A binder for this DUF952 domain-containing protein from Actinomycetota has to recognize a chemically mixed surface. The site is built largely of loops, with some helix, and it places charged side chains and exposed backbone beside prolines and other nonpolar groups. The problem is to cover the nonpolar parts without taking water from the polar ones and giving them nothing in return.

Target sequence: MIWHIALKTDWVDAQAVGDYCVSTRGMTLDEVGYIHCSKPEQIEGVAERFYSDLSELLLLEIDPDLVDADIIDEPPAPGVEELFAHIYGPLPIAAVRSVRQWTKSETGWQLPDQGPESAAALSEPFSA

Starting nanobody (VHH) sequence: EVQLVESGGGLVQAGGSLRLSCVASGITLFFRTMAWYRQPPGNERDWVATILGMIEFYADSVKGRFTVSRDNAKNTLYLQMNSLEPEDTATYYCWDVHIKIWGQGTLVTVSS

Co-folded model of the target and the binder:
């Protein structure tokens, strides 16, 4: 499983369309060419580096077998050795196995010891 | 339209300092990954530094002498260059890692 840090508004918009097309906050798939994703152990670092001003995020659990686009592990920038998964195309919402709500703690962006899959599932007030 | 405009280059004696600026328009730099490259005369473009969120990465040849930073209020990326050497002579470019666009460059000449 690979994971994506998402804003709630972007996820809600994607559900109306059927595809999620945001690379990272404020940058679209069309602008960047890929959707930036994380392995479980990388999520906290990404949130601290890029989402320190926010207190609420979503975690999208992605089944890579349901993604038609190429998924490539590569460095995110020159001089960086750490590899991140990049999806080179739209993410079908059907490939998202779970959506977790993630609230920033007093000590920062911390996940449960057992990883992102232990974070609370998103609850909708008016589920069918 | 996205544009990156470098400035701050010039002639400086060895041991001197310069601060380069890269002003962005059409995008907000706050959470973007940006890099500096340089192209020495007659050579290929070489990576100098990357800013990835709050984390900075440097080529070995510039570590301890160069510092990359950003000012979100001015939408500007900086490269502070200290202890300049003649080998630092190059045209310096900023680069948006995500959308892969270059600025026009600013020439730095370091005299001995």

Residues are numbered sequentially along each chain, not by an antibody scheme. Every structure here was predicted, and every binding outcome was inferred from those structures rather than measured.

In the starting model, the binder's CDR1 lay against target R25, M27, F50 and D53, while CDR2 met target R49, F50 and the loop from P78 to V80. CDR3 reached target M27, E31, V32, A77 and P78, and the binder's framework residues Y37 and W47 also rested on that proline. Each variant was made from, and compared with, the best design so far, called the working design. All mutations were in the binder.

## Variant 1: F57I/I99L

The double mutation F57I/I99L left predicted affinity about level. In CDR2, isoleucine covered target G79 and V80 as phenylalanine had, and in CDR3, leucine took over the contact with target E31. Binder M54 gained contact with target R49, including a hydrogen bond between their backbones, but to no evident benefit. Neither mutation was kept.

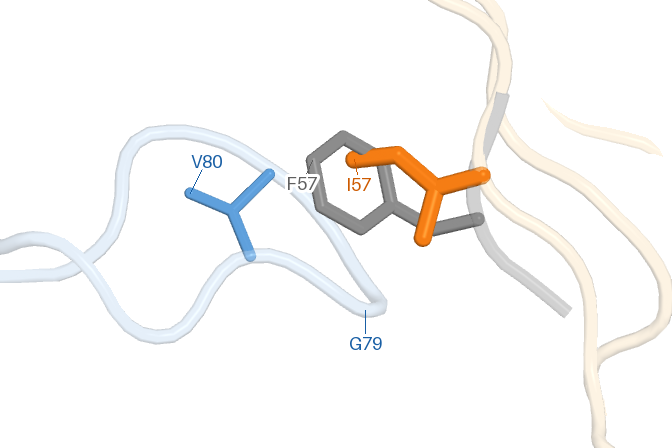
F57I is shown beside target G79 and V80, with the old side chain gray, the new one orange and target residues blue. Throughout, dashed lines are the polar contacts of just the one model drawn; the text follows the consensus of the predictions, so the two can differ.

## Variant 2: T50V/G53Q

Predicted affinity fell sharply with T50V/G53Q in CDR2, and the pair was discarded. Binder T50 had hydrogen-bonded to the backbone of target P78, while binder G53 had only grazed target R49 and F50. The variant could not be placed reliably on the target, so its contacts are unknown. Valine lacks threonine's hydroxyl, and glutamine needs far more room than glycine, so either mutation could have been responsible.

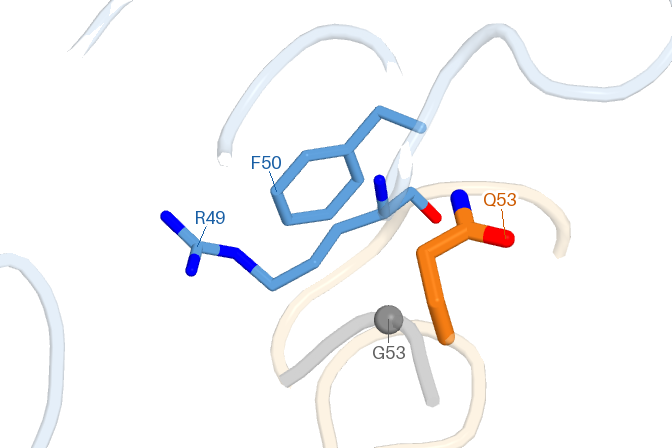
G53Q is shown near target R49 and F50, with the variant laid onto the earlier design's pose.

## Variant 3: F57Y

F57Y made no appreciable difference to predicted binding and was set aside. Tyrosine lay against target G79 and V80 just as phenylalanine had, and its added hydroxyl found no hydrogen-bond partner on the target.

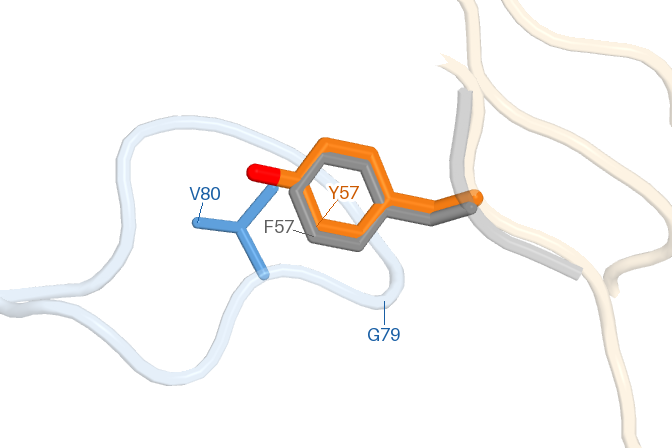
F57Y is shown with target G79 and V80.

## Variant 4: I55D

The CDR2 mutation I55D was predicted to improve binding. Isoleucine had leaned against R49, in a target helix, without answering its positive charge, whereas aspartate formed a salt bridge with it. This pairing of charges probably explained the gain, although binder F31 also came to touch target M27, and binder L52 reached target R49. I55D entered the working design.

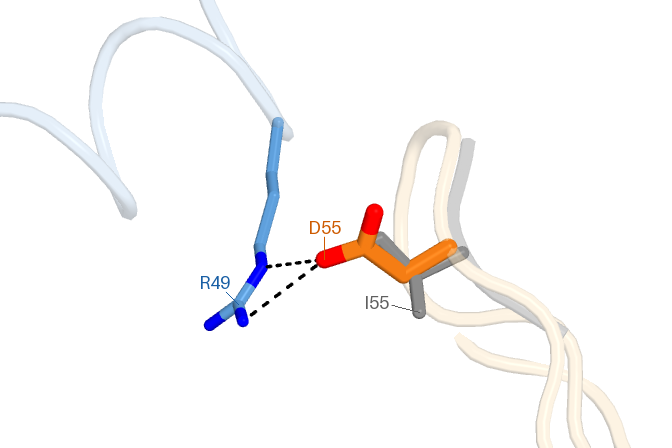
I55D is shown with target R49.

## Variant 5: F57T

With F57T, predicted affinity was essentially unchanged. The smaller threonine gave up target V80 but stayed against G79 and hydrogen-bonded to its backbone. Binder M54 and D55 also added contacts with target R49, including a backbone hydrogen bond from M54. The new interactions may simply have offset the lost ring surface, and F57 was retained.

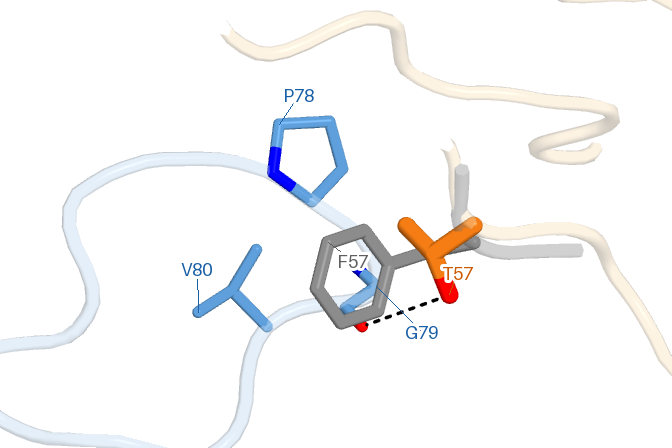
F57T is shown beside target P78, G79 and V80.

## Variant 6: L52G

Removing a CDR2 side chain with L52G had a neutral predicted effect. Leucine had contacted target R49, F50 and V80, whereas glycine only brushed F50, and binder F31 lost its contact with target M27. The contacts do not explain why these losses cost so little. The working design kept L52.

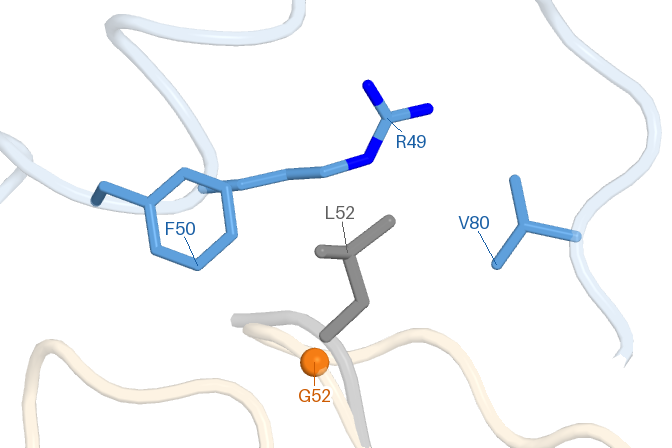
L52G is shown with target R49, F50 and V80.

## Variant 7: I99V

I99V, in CDR3, was expected neither to help nor to hurt, and it was not adopted. Valine preserved isoleucine's contact with target E31, although binder F31 again parted from target M27. Together with the earlier leucine substitution, this suggested that the exact shape of the aliphatic side chain mattered little here.

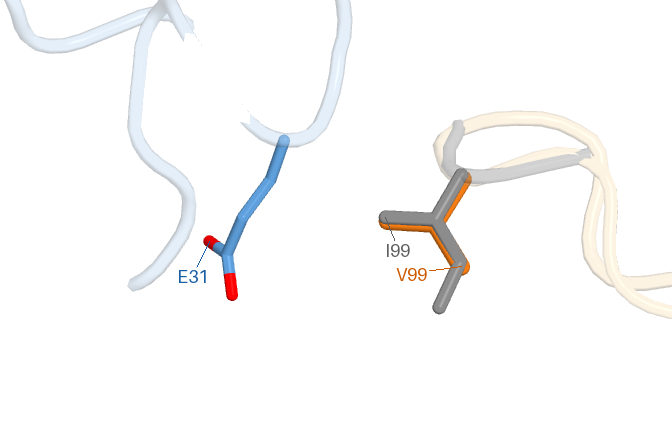
I99V is shown with target E31.

## Variant 8: L52V/G53M

The predicted effect of L52V/G53M was strongly negative. Of leucine's target partners, valine kept F50 but not R49 or V80, while methionine pressed against R49 and F50 where glycine had scarcely reached them. In CDR1, binder F30 lost target D53 and binder F31 lost target M27. Since position 52 had tolerated even glycine, bulk at binder position 53 was the likelier cause, perhaps by shifting the binder on the site, but it was not tested alone. Both mutations were dropped.

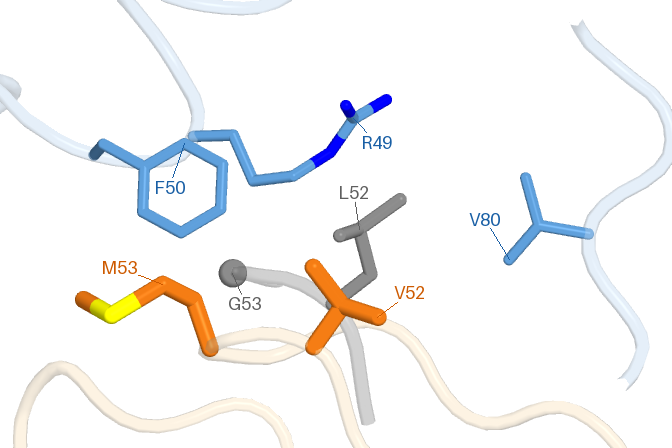
L52V/G53M is shown with target R49, F50 and V80.

## Variant 9: G53F/M54K

Predicted affinity was lower with G53F/M54K, so the working design stood. Despite its size, phenylalanine made only glancing contact with target R49, and lysine had no consistent partner where methionine had skimmed that arginine. Binder F30, F31 and L52 lost target D53, M27 and R49, respectively. The loop may have needed glycine's small size or backbone freedom, though a positive charge placed near the arginine could also have contributed.

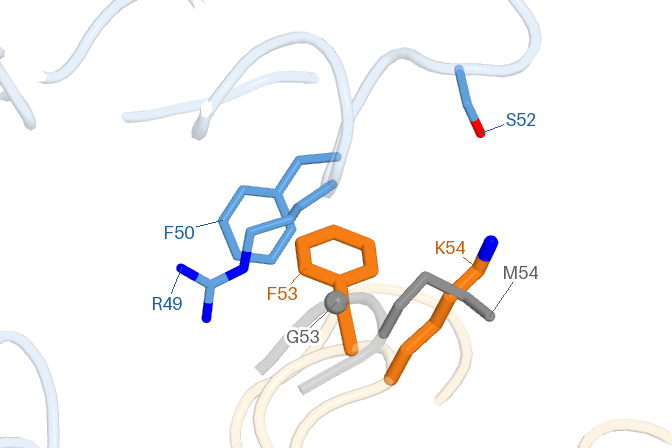
G53F/M54K is shown near target R49, F50 and S52.

## Variant 10: L52F

Predicted affinity rose with L52F, which was carried forward. Phenylalanine retained leucine's contacts with target R49, F50 and V80 and extended to P76 and F84, while binder V97 lost touch with target P78. An aromatic ring suits a patch of phenylalanine, proline and valine, and fuller coverage may have helped. Size alone was unlikely to be the explanation, however, since glycine had done as well as leucine.

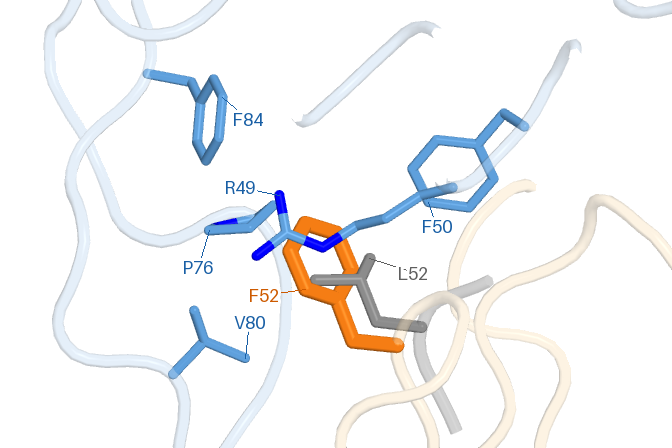
L52F is shown among target R49, F50, P76, V80 and F84.

## Variant 11: F57Y/H98D

Combining F57Y in CDR2 with H98D in CDR3 gave higher predicted affinity, and both joined the working design. Tyrosine kept the contacts with target G79 and V80. Where histidine had touched only target M27, aspartate also met V32 and hydrogen-bonded to H36. Nearby, binder K100 gained a hydrogen bond to the backbone of target V32, and binder V97 recovered target P78.

A carboxylate is a good acceptor for a histidine NH, and F57Y alone had been neutral in the starting design. H98D was therefore the more plausible source of the gain, although it was never tried by itself.

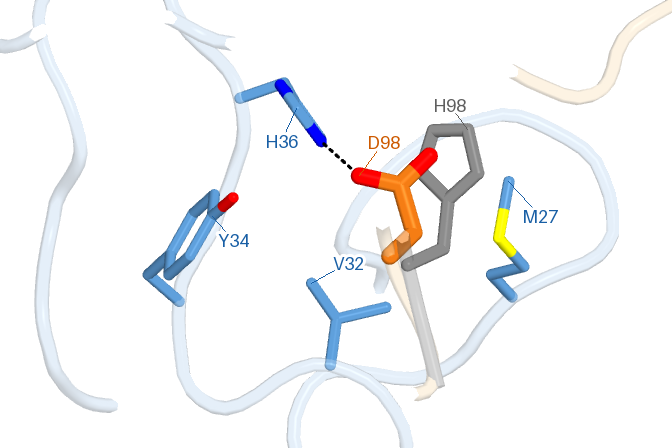
H98D is shown with target M27, V32, Y34 and H36.

## Variant 12: F52I

F52I left predicted affinity much as it was, and F52 stayed. Isoleucine held on to target R49 and F50 but no longer reached P76, V80 or F84. The contacts do not account for this tolerance, which cautions against crediting phenylalanine's earlier gain simply to its longer reach.

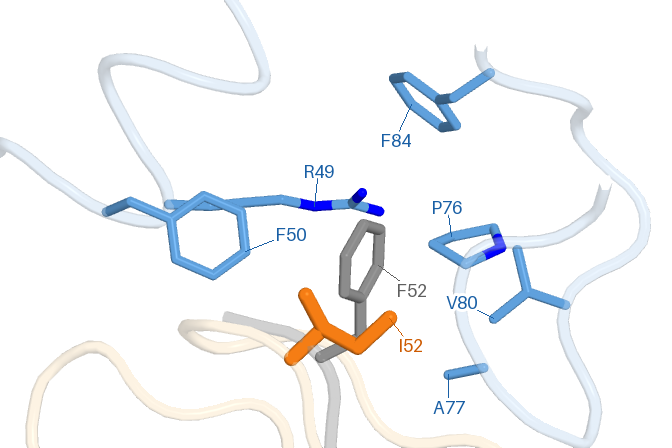
F52I is shown with target R49, F50, P76, A77, V80 and F84.

## Variant 13: R32G/D98S

The pair R32G/D98S was expected to hurt binding and was rejected. In CDR1, arginine had lain against target M27, whereas glycine made only faint contact with M27 and F50. In CDR3, serine remained beside target M27 and V32 but lacked aspartate's hydrogen bond to H36. The cost could have come from that missing bond, from reduced cover of the methionine, or from both.

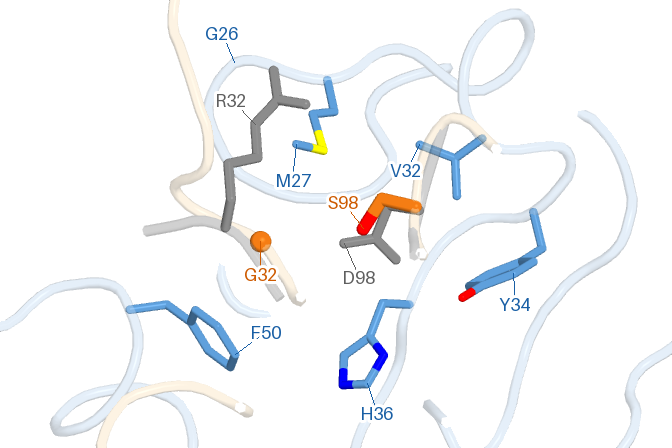
R32G/D98S is shown with target G26, M27, V32, Y34, H36 and F50.

## Variant 14: F52Y

Predicted affinity held steady with F52Y. Tyrosine preserved the ring's contacts with target R49, F50, P76 and V80, losing only F84. The patch apparently accepted a hydroxyl on an otherwise nonpolar ring, but with no advantage the mutation was not kept.

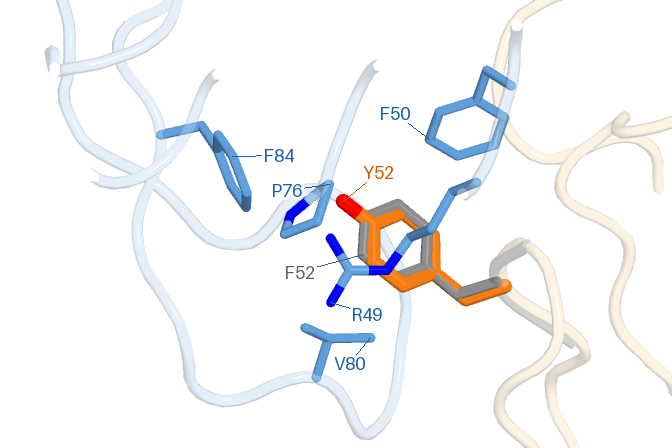
F52Y is shown with target R49, F50, P76, V80 and F84.

## Variant 15: F52D

F52D was predicted to impair binding severely and was discarded. Aspartate hardly reached target R49, F50 and V80, lost P76 and F84, and formed no salt bridge with the arginine. The hydrogen bond from binder D98 to target H36 also disappeared. Because glycine had been tolerated here in an earlier design, lost surface seemed an insufficient explanation. More probably, a charge was costly to desolvate in these largely nonpolar surroundings.

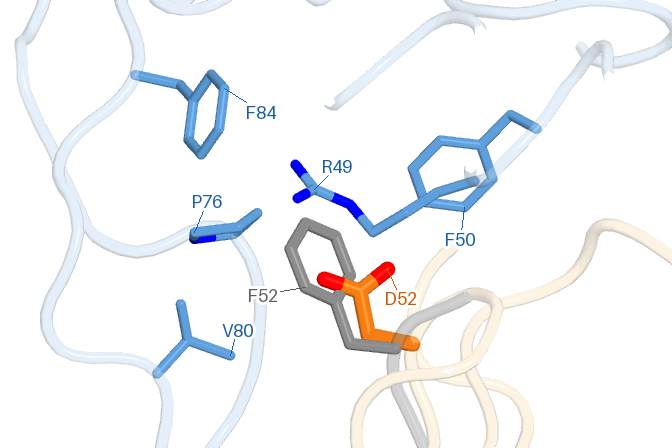
F52D is shown with target R49, F50, P76, V80 and F84.

## Variant 16: F30Y/T50D

F30Y/T50D had a negative predicted effect, and neither mutation was retained. In CDR1, tyrosine kept the contact with target D53 and added a hydrogen bond to target S52. In CDR2, aspartate bonded to the backbone of target G79 in place of threonine's bond to P78, and binder V97 lost that proline too. A disturbed fit around the proline loop was a plausible cause, but the two mutations were not separated.

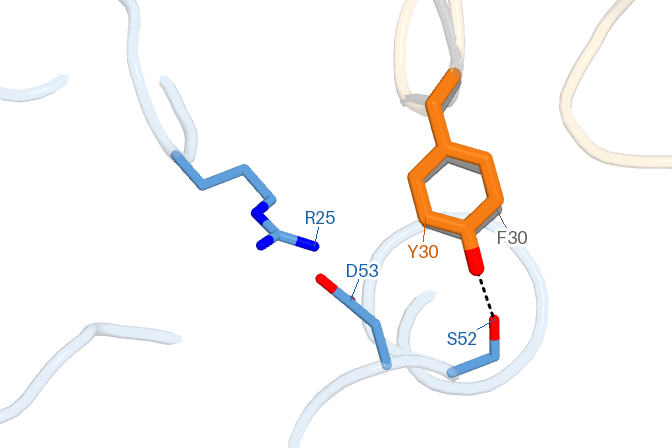
F30Y is shown near target R25, S52 and D53.

## Variant 17: F31Y

The CDR1 mutation F31Y produced no clear change in predicted affinity. Either ring rested against target R25 and F50, and the hydroxyl added no hydrogen bond to the target. The working design kept F31.

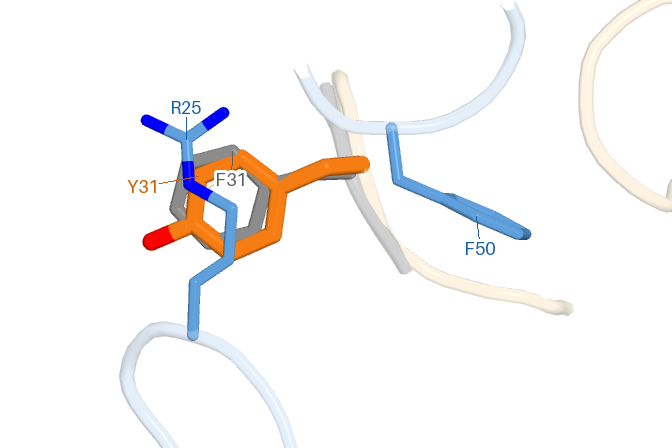
F31Y is shown with target R25 and F50.

## The final design and the site's preferences

The best design overall was variant 11, which carried L52F/I55D/F57Y/H98D relative to the start. Its predicted affinity was far higher than that of the starting nanobody, and its interface was modelled with confidence.

Final sequence: EVQLVESGGGLVQAGGSLRLSCVASGITLFFRTMAWYRQPPGNERDWVATIFGMDEYYADSVKGRFTVSRDNAKNTLYLQMNSLEPEDTATYYCWDVDIKIWGQGTLVTVSS

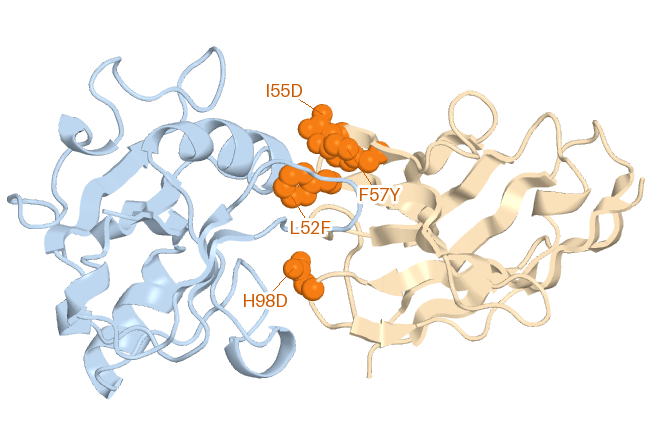
The whole final complex is shown with the target pale blue, the binder pale orange and the side chains that differ from the start as orange spheres.

The predictions favored acidic side chains where the target offered a specific partner. Binder D55 formed a salt bridge with target R49, and binder D98 hydrogen-bonded to target H36, though the evidence for D98 came only from double mutations. At binder position 52, facing the patch around target F50, they favored phenylalanine, with tyrosine and isoleucine doing about as well.

The target's loop from A77 to V80 was held by binder Y37, W47, Y57 and V97 and by the hydrogen bond from binder T50, while binder F30, F31 and R32 covered target D53, R25, F50 and M27. Several binder positions were permissive in the models: 57 accepted aromatic residues, isoleucine or threonine, 99 accepted each branched aliphatic residue, and 31 accepted phenylalanine or tyrosine.

The clearest thing to avoid was aspartate at binder position 52. Every variant that replaced binder G53 or T50 also had lower predicted affinity, always alongside another mutation, so keeping both is the cautious choice. Overall, the predictions favored a binder with nonpolar cover over the target's prolines and phenylalanines, a glycine preserved in CDR2, and carboxylates placed where the target's arginine and histidine could pair with them.